Designing a minibinder against an MqsR family toxin

The site on this MqsR family toxin, from a type II toxin-antitoxin system of the Terrabacteria group, posed a problem of mixed chemistry. Acidic, basic and nonpolar side chains lay close together across helices, strands and loops, so a binder had to cover nonpolar surface without stranding charges away from water.

The target sequence: MVSEEEVVQFLKEVKKLIGEGKWDFIPRKKNLKGLAELGLTIPLAKREILSLALKHYDRGPLEDKDRPGQIWEFIKNIEMQEAYIKLKINQQGCVCISFHPSNGPKTLPFAQDKEE

The starting binder, a minibinder of 83 residues: SLADASPETRRRFARWLNENFGPGAADSLEQGDVKRYLERRAAERAARGQRPYFSEEDFRELEELVQSGGLFEIFLAQLRKTA

This is the structural model for those sequences.
Amino acid sequence: MVSEEEVVQFLKEVKKLIGEGKWDFIPRKKNLKGLAELGLTIPLAKREILSLALKHYDRGPLEDKDRPGQIWEFIKNIEMQEAYIKLKINQQGCVCISFHPSNGPKTLPFAQDKEE
Amino acid sequence: SLADASPETRRRFARWLNENFGPGAADSLEQGDVKRYLERRAAERAARGQRPYFSEEDFRELEELVQSGGLFEIFLAQLRKTA
Repeated sequence: MVSEEEVVQFLKEVKKLIGEGKWDFIPRKKNLKGLAELGLTIPLAKREILSLALKHYDRGPLEDKDRPGQIWEFIKNIEMQEAYIKLKINQQGCVCISFHPSNGPKTLPFAQDKEE
Repeated sequence: SLADASPETRRRFARWLNENFGPGAADSLEQGDVKRYLERRAAERAARGQRPYFSEEDFRELEELVQSGGLFEIFLAQLRKTA
């Protein structure tokens, strides 16, 4: 079961890799259309990824059936729209596999609430 | 279409391409030369110790998108969103 610490450590590694320039965005049609719908360019999408936090975590790690490495999924509000973000870390750095408006079910197990 | 776009719109599209795909990307992508764009992208990533994360399917999809004028359509959609 994924702990809060595991999510935080994943995000720290993502941000470290992006800071080292070891970052890629897969320019698929769905991603490019998705960014346009969100009003973003790829550099702006990178900035949104750099601001991901525990509360945005939705699901993962999940096995990638077609490729090595594990997939992590996040949902974040960007200018009143929910964005679905799928990230992976591999030997080559951080890769953004998906970035587009969210249309599916959400988990968000660590979303903020008032209950403490 | 790109062929019917004003010179100002074409300049904005070129800037949008360079902003999203990197400096000089418009030179390749406006001419439909996806291979040249990808070779440059790979060289830039290799200089940082990073290998390309790009399948044959990803290449075919991007090539179809570029050759169909789909990048320009996406640019127009984004322009209308921010108008």

All structures and binding effects described here came from computation, not experiment. Each trial made one or more replacements in the reference, meaning the best design up to that point.

Trial 1. The predicted effect of R41P was a decrease in binding. In the binder's third helix, Arg41 had formed a salt bridge with target Asp24 and a hydrogen bond to the backbone of target Phe25. Proline kept neither and, lacking an amide hydrogen, may also have distorted the helix. The starting design remained the reference.

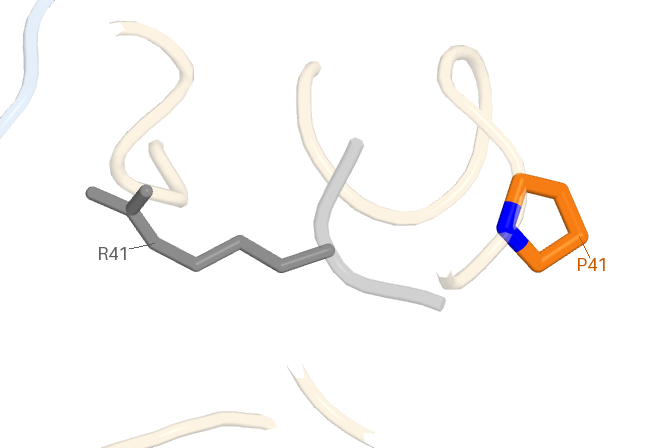
R41P, with the old binder laid onto the new pose and no target residue close enough to draw; close-ups show old side chains gray, new ones orange and target residues blue. Each close-up shows one of several predicted models, with close polar atoms joined by dashes; the discussion ignores those that don't recur across predictions.

Trial 2. Under N20Q, Q50N and I74L together, the modelled interaction was essentially unaffected. Binder Gln20 preserved the contacts with target Thr41 and Ile42. The shorter Asn50 lost hydrogen bonds to the target backbone at Trp23 and Gln92, while binder Leu74 added target Ala36 to its contacts with Leu32 and Lys33. Gains and losses may have cancelled, and none of the replacements was kept.

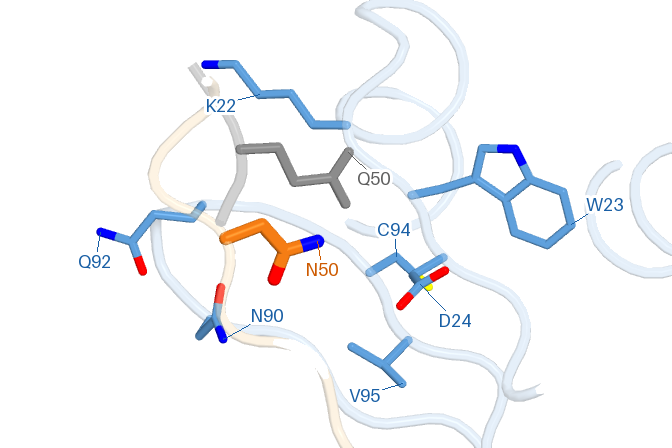
Q50N beside target Lys22, Trp23, Asp24 and Gln92.

Trial 3. R45V was predicted to be unfavorable for binding. Arg45, also in the binder's third helix, had made its own salt bridge with target Asp24. Short, uncharged valine found no lasting partner, suggesting that this acid was best met by a long, positive side chain. Arg45 stayed.

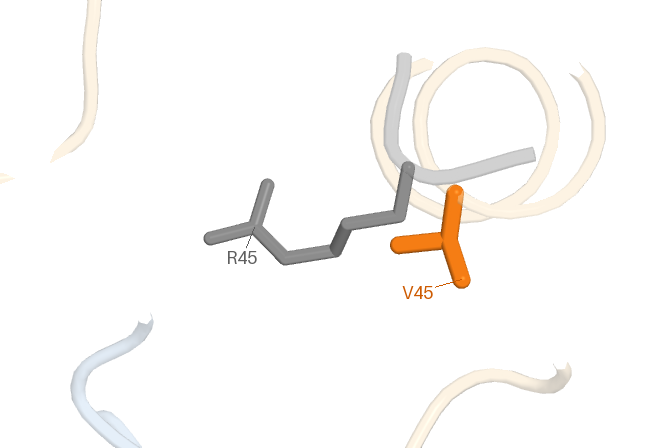
R45V, with the old binder laid onto the new pose and no target residue near enough to draw.

Trial 4. Y53W neither raised nor lowered the computed affinity appreciably. Tyr53, in a binder loop, had rested against target Ile26, Arg67 and Val95 and hydrogen-bonded to Arg67 and Lys88. Tryptophan lay against Asp24, Asn90 and Val95 instead, apparently an even exchange, and was not adopted.

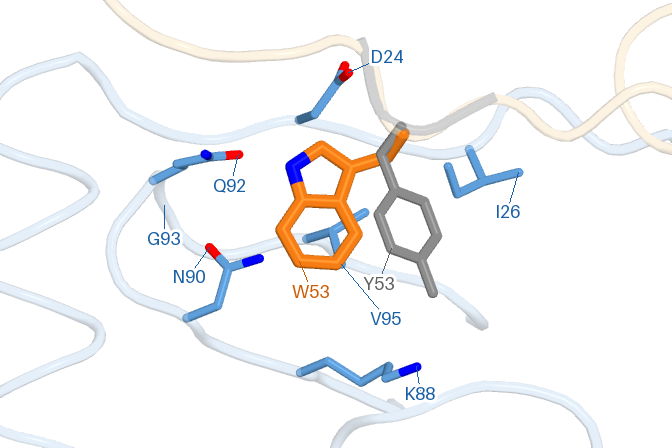
Y53W among target Asp24, Ile26, Lys88, Asn90 and Val95.

Trial 5. The variant with F21H, L71M and I74E was predicted to bind far more weakly than the reference. It could not be placed reliably on the target. Binder Phe21 and Ile74 had both covered target Leu32, which Leu71 grazed. Polar groups around this nonpolar side chain were a plausible cause, but no single replacement could be blamed. All were discarded.

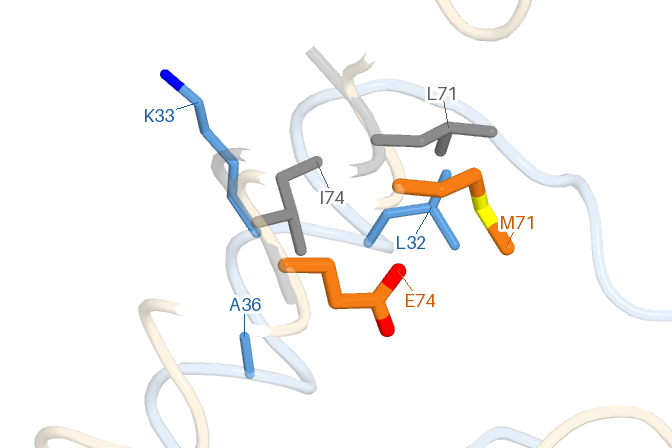
I74E and L71M, laid onto the earlier design's pose, near target Leu32, Lys33 and Ala36.

Trial 6. With A77I, the expected affinity was higher. Ala77, in the binder's fifth helix, had made no lasting contact, whereas isoleucine reached target Lys33, Ala36 and Glu37. It probably filled a gap over the alanine and the carbon stems of the charged residues, outweighing the loss of hydrogen bonds from binder Arg41 and Gln78. This variant became the reference.

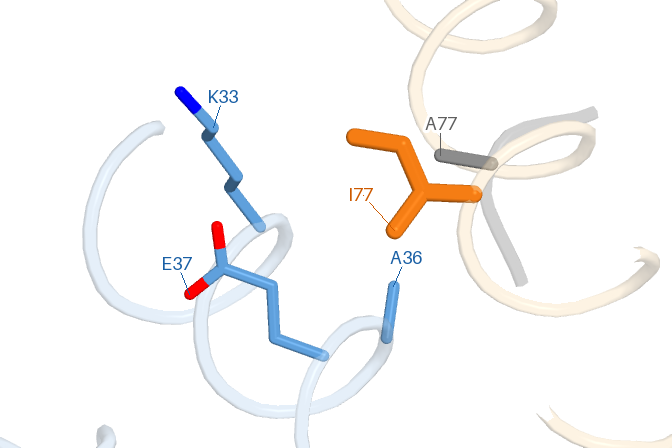
A77I beside target Lys33, Ala36 and Glu37.

Trial 7. For Q50R, F54Y and S55Q together, the calculation gave no clear change in binding. In the binder loop, Arg50 added a hydrogen bond to the backbone of target Gly21, but Tyr54 lost the phenylalanine's packing against target Asp24, Ile26 and Pro27. Gln55, like serine, only brushed target Arg67. The separate effects were unresolved, and the reference stood.

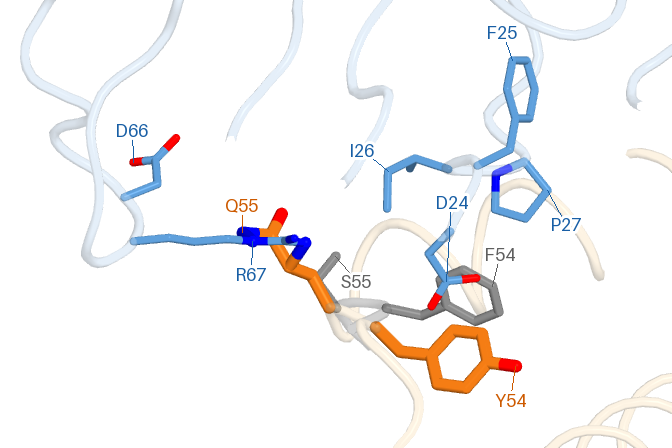
F54Y and S55Q near target Asp24, Ile26, Pro27 and Arg67.

Trial 8. Under Y53A, the modelled interaction was neither favored nor disfavored. In this reference, binder Tyr53 leaned only on target Arg67. Alanine sat against target Asp24 and Val95, and its backbone hydrogen-bonded to Asp24. The ring thus seemed dispensable, although the replacement was not retained.

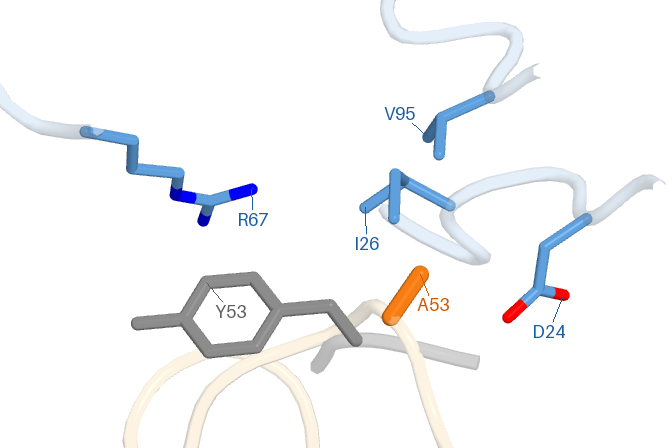
Y53A with target Asp24, Ile26, Arg67 and Val95.

Trial 9. F21K was strongly unfavorable for predicted binding. Phe21, from the binder's first helix, had packed against target Leu32. Lysine merely skimmed that residue and Pro27, and binder Glu19 lost its hold on target Thr41. A charged, flexible chain was presumably a poor substitute for a ring on this nonpolar surface, and Phe21 stayed.

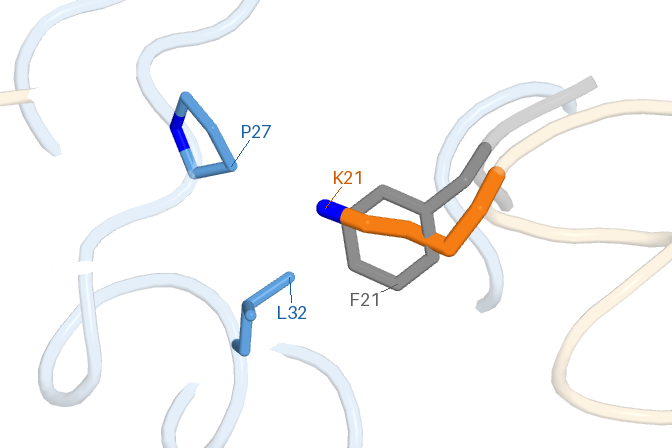
F21K beside target Pro27 and Leu32.

Trial 10. L71K lowered the computed affinity sharply. Leu71, in the binder's fifth helix, had scarcely touched target Leu32, yet with lysine no dependable bound arrangement emerged. So light a contact did not explain the loss. The charge may have been buried beside Leu32 or disturbed the binder's own core. Leucine was kept.

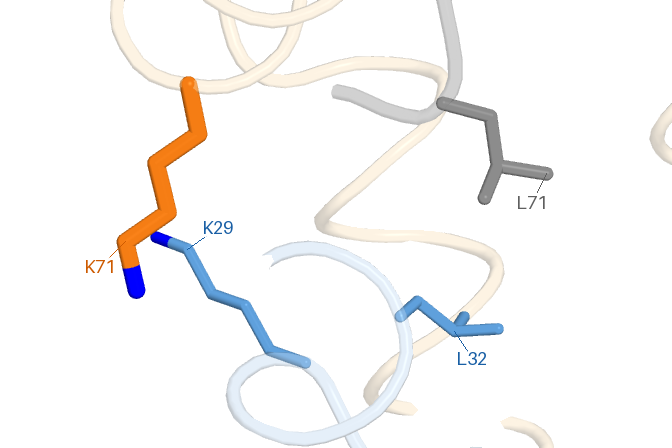
L71K, laid onto the earlier design's pose, near target Lys29 and Leu32.

Trial 11. The L62I variant and the reference were predicted to bind about equally. From the binder's fourth helix, either isomer rested on target Pro27, which seemed indifferent to where the side chain branched. The reference was unchanged.

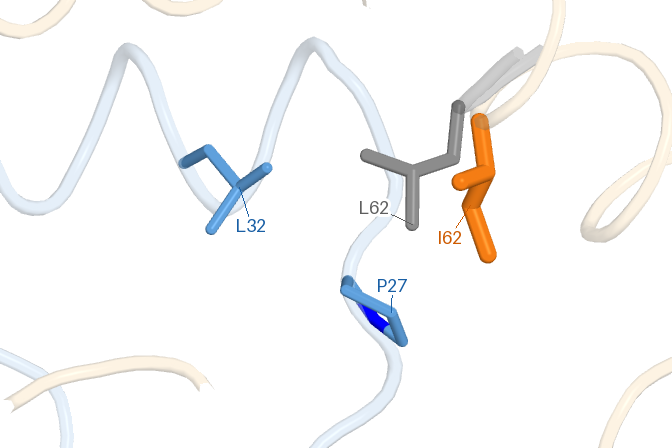
L62I near target Pro27 and Leu32.

Trial 12. With Y53W, now made alongside Ile77, the expected affinity was about the same as the reference's. Tryptophan gave up the tyrosine's contact with target Arg67 and spread over Asp24, Asn90, Gln92, Gly93, Cys94 and Val95. The broader footprint brought no evident benefit, and Tyr53 remained.

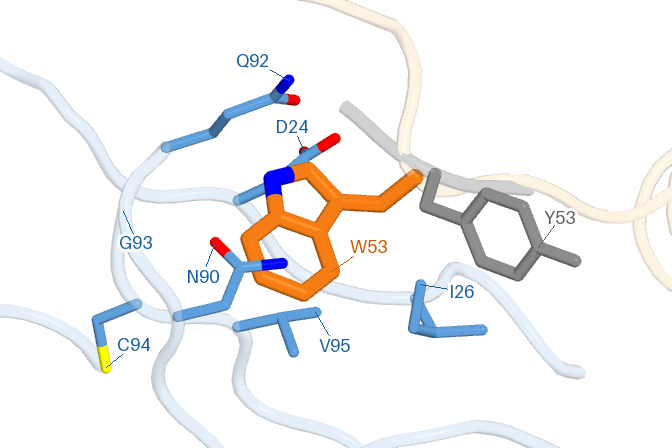
Y53W with target Asp24, Asn90, Gln92 and Val95.

Trial 13. The predicted result of I74M was a decrease in binding. In the binder's fifth helix, methionine kept isoleucine's contacts with target Leu32 and Lys33 and added Lys29, so lost contacts were not the explanation. A flexible, unbranched chain may have fitted less snugly or cost more to immobilize. Ile74 was retained.

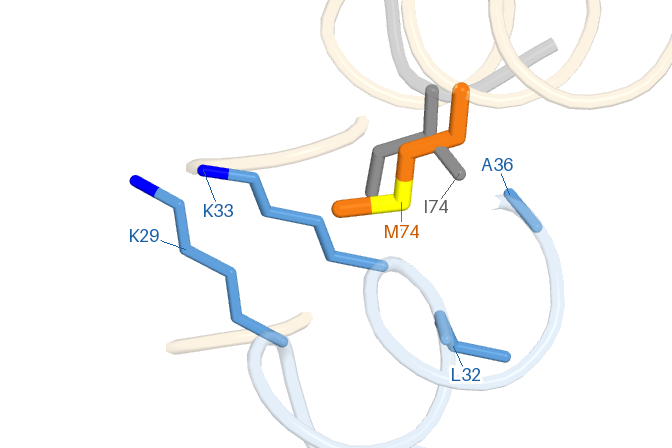
I74M against target Lys29, Leu32, Lys33 and Ala36.

Trial 14. Under E61D, the modelled interaction was practically unaffected. Both acids, in the binder's fourth helix, lay against target Arg28 and hydrogen-bonded to the backbone of Lys29. The shorter chain apparently still reached, but it was not carried forward.

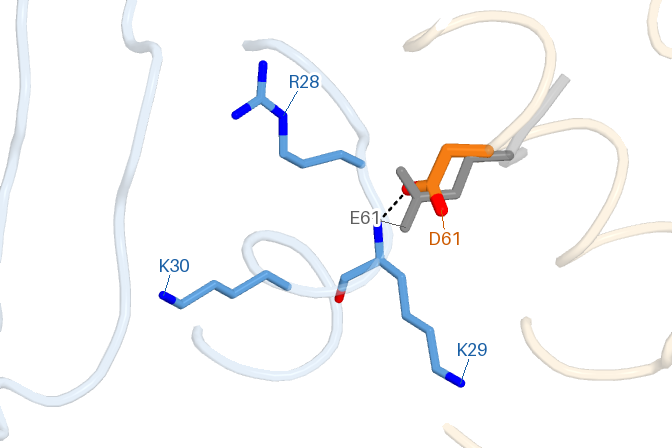
E61D near target Arg28, Lys29 and Lys30.

Trial 15. Q78Y was predicted to be favorable for binding. Gln78, in the binder's fifth helix, had touched target Ala36 and Gly39, and tyrosine extended that coverage to Leu40 and Thr41. Its flat ring probably suited the shallow surface left by the small alanine and glycine. This variant, carrying Ile77 and Tyr78, became the reference.

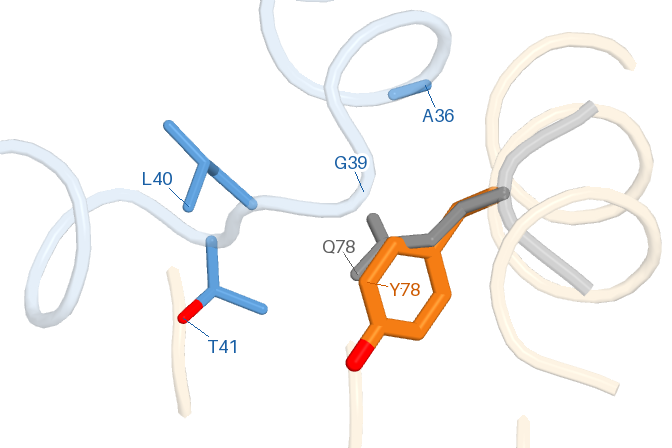
Q78Y beside target Ala36, Gly39, Leu40 and Thr41.

Trial 16. Together, R15A, E19V and F59D raised the computed affinity. Binder positions 15 and 59 had no lasting target contact before or after. In the first helix, Val19 gave up glutamate's hydrogen bond to target Thr41 but still packed against Thr41 and Pro43. A nonpolar group may have suited that spot, though no replacement was tested alone. Binder Arg41 also lost its salt bridge with target Asp24, so that pairing seemed nonessential. All three replacements entered the reference.

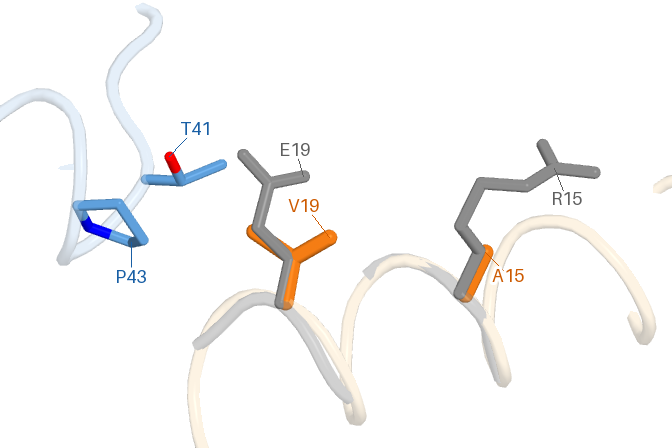
E19V and R15A with target Thr41 and Pro43.

Trial 17. The Q50K variant was predicted to bind about as tightly as the reference. Binder Gln50 had rested against target Lys22, while lysine only grazed Gly21, Trp23, Asp24 and Gln92. This loop position seemed to contribute little, and the replacement was left out.

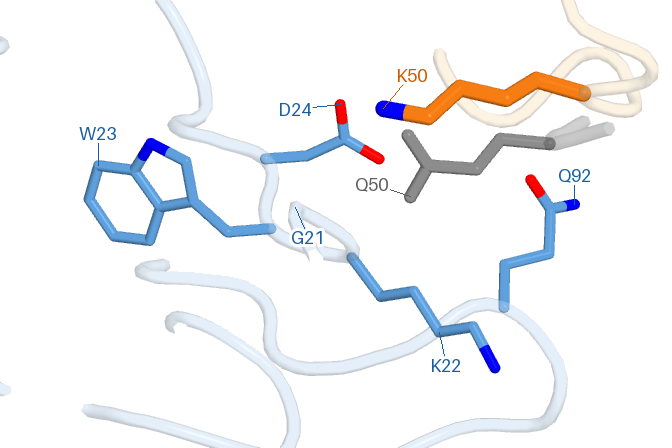
Q50K near target Gly21, Lys22, Trp23, Asp24 and Gln92.

The best design overall came from trial 16 and carried R15A, E19V, F59D, A77I and Q78Y. It was predicted to bind far better than the starting design, with a confidently modelled interface.

Its sequence: SLADASPETRRRFAAWLNVNFGPGAADSLEQGDVKRYLERRAAERAARGQRPYFSEEDDRELEELVQSGGLFEIFLIYLRKTA

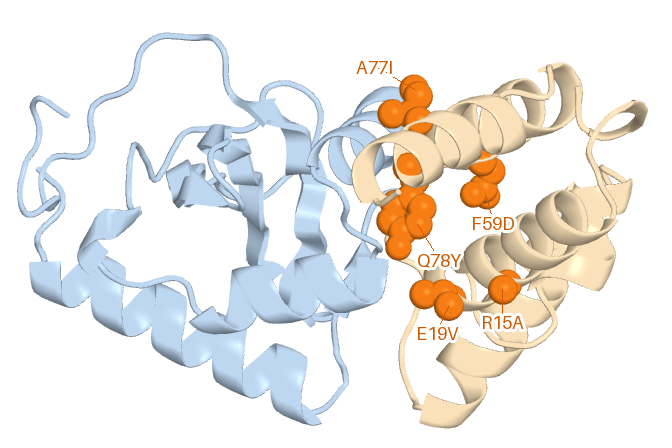
The final complex, with the target pale blue, the binder pale orange and side chains that differ from the start as orange spheres.

The predictions favored a binder that laid nonpolar side chains along the target helix bearing Leu32 and Ala36. On the binder, this meant an aromatic ring at 21, leucine at 71, branched aliphatic chains at 74 and 77, and tyrosine at 78 to reach the adjoining target loop. Binder Val19 and Asn20 covered target Thr41 to Pro43. Among polar contacts, the predictions favored keeping binder Arg45 opposite target Asp24. Binder positions 50 and 53 tolerated varied side chains, and 61 and 62 accepted conservative replacements.

The predictions disfavored lysine at binder positions 21 and 71, proline at 41, valine at 45 and methionine at 74. Added contact appeared to help on and beside the target helix, but brought no advantage at position 53 in the binder's loop.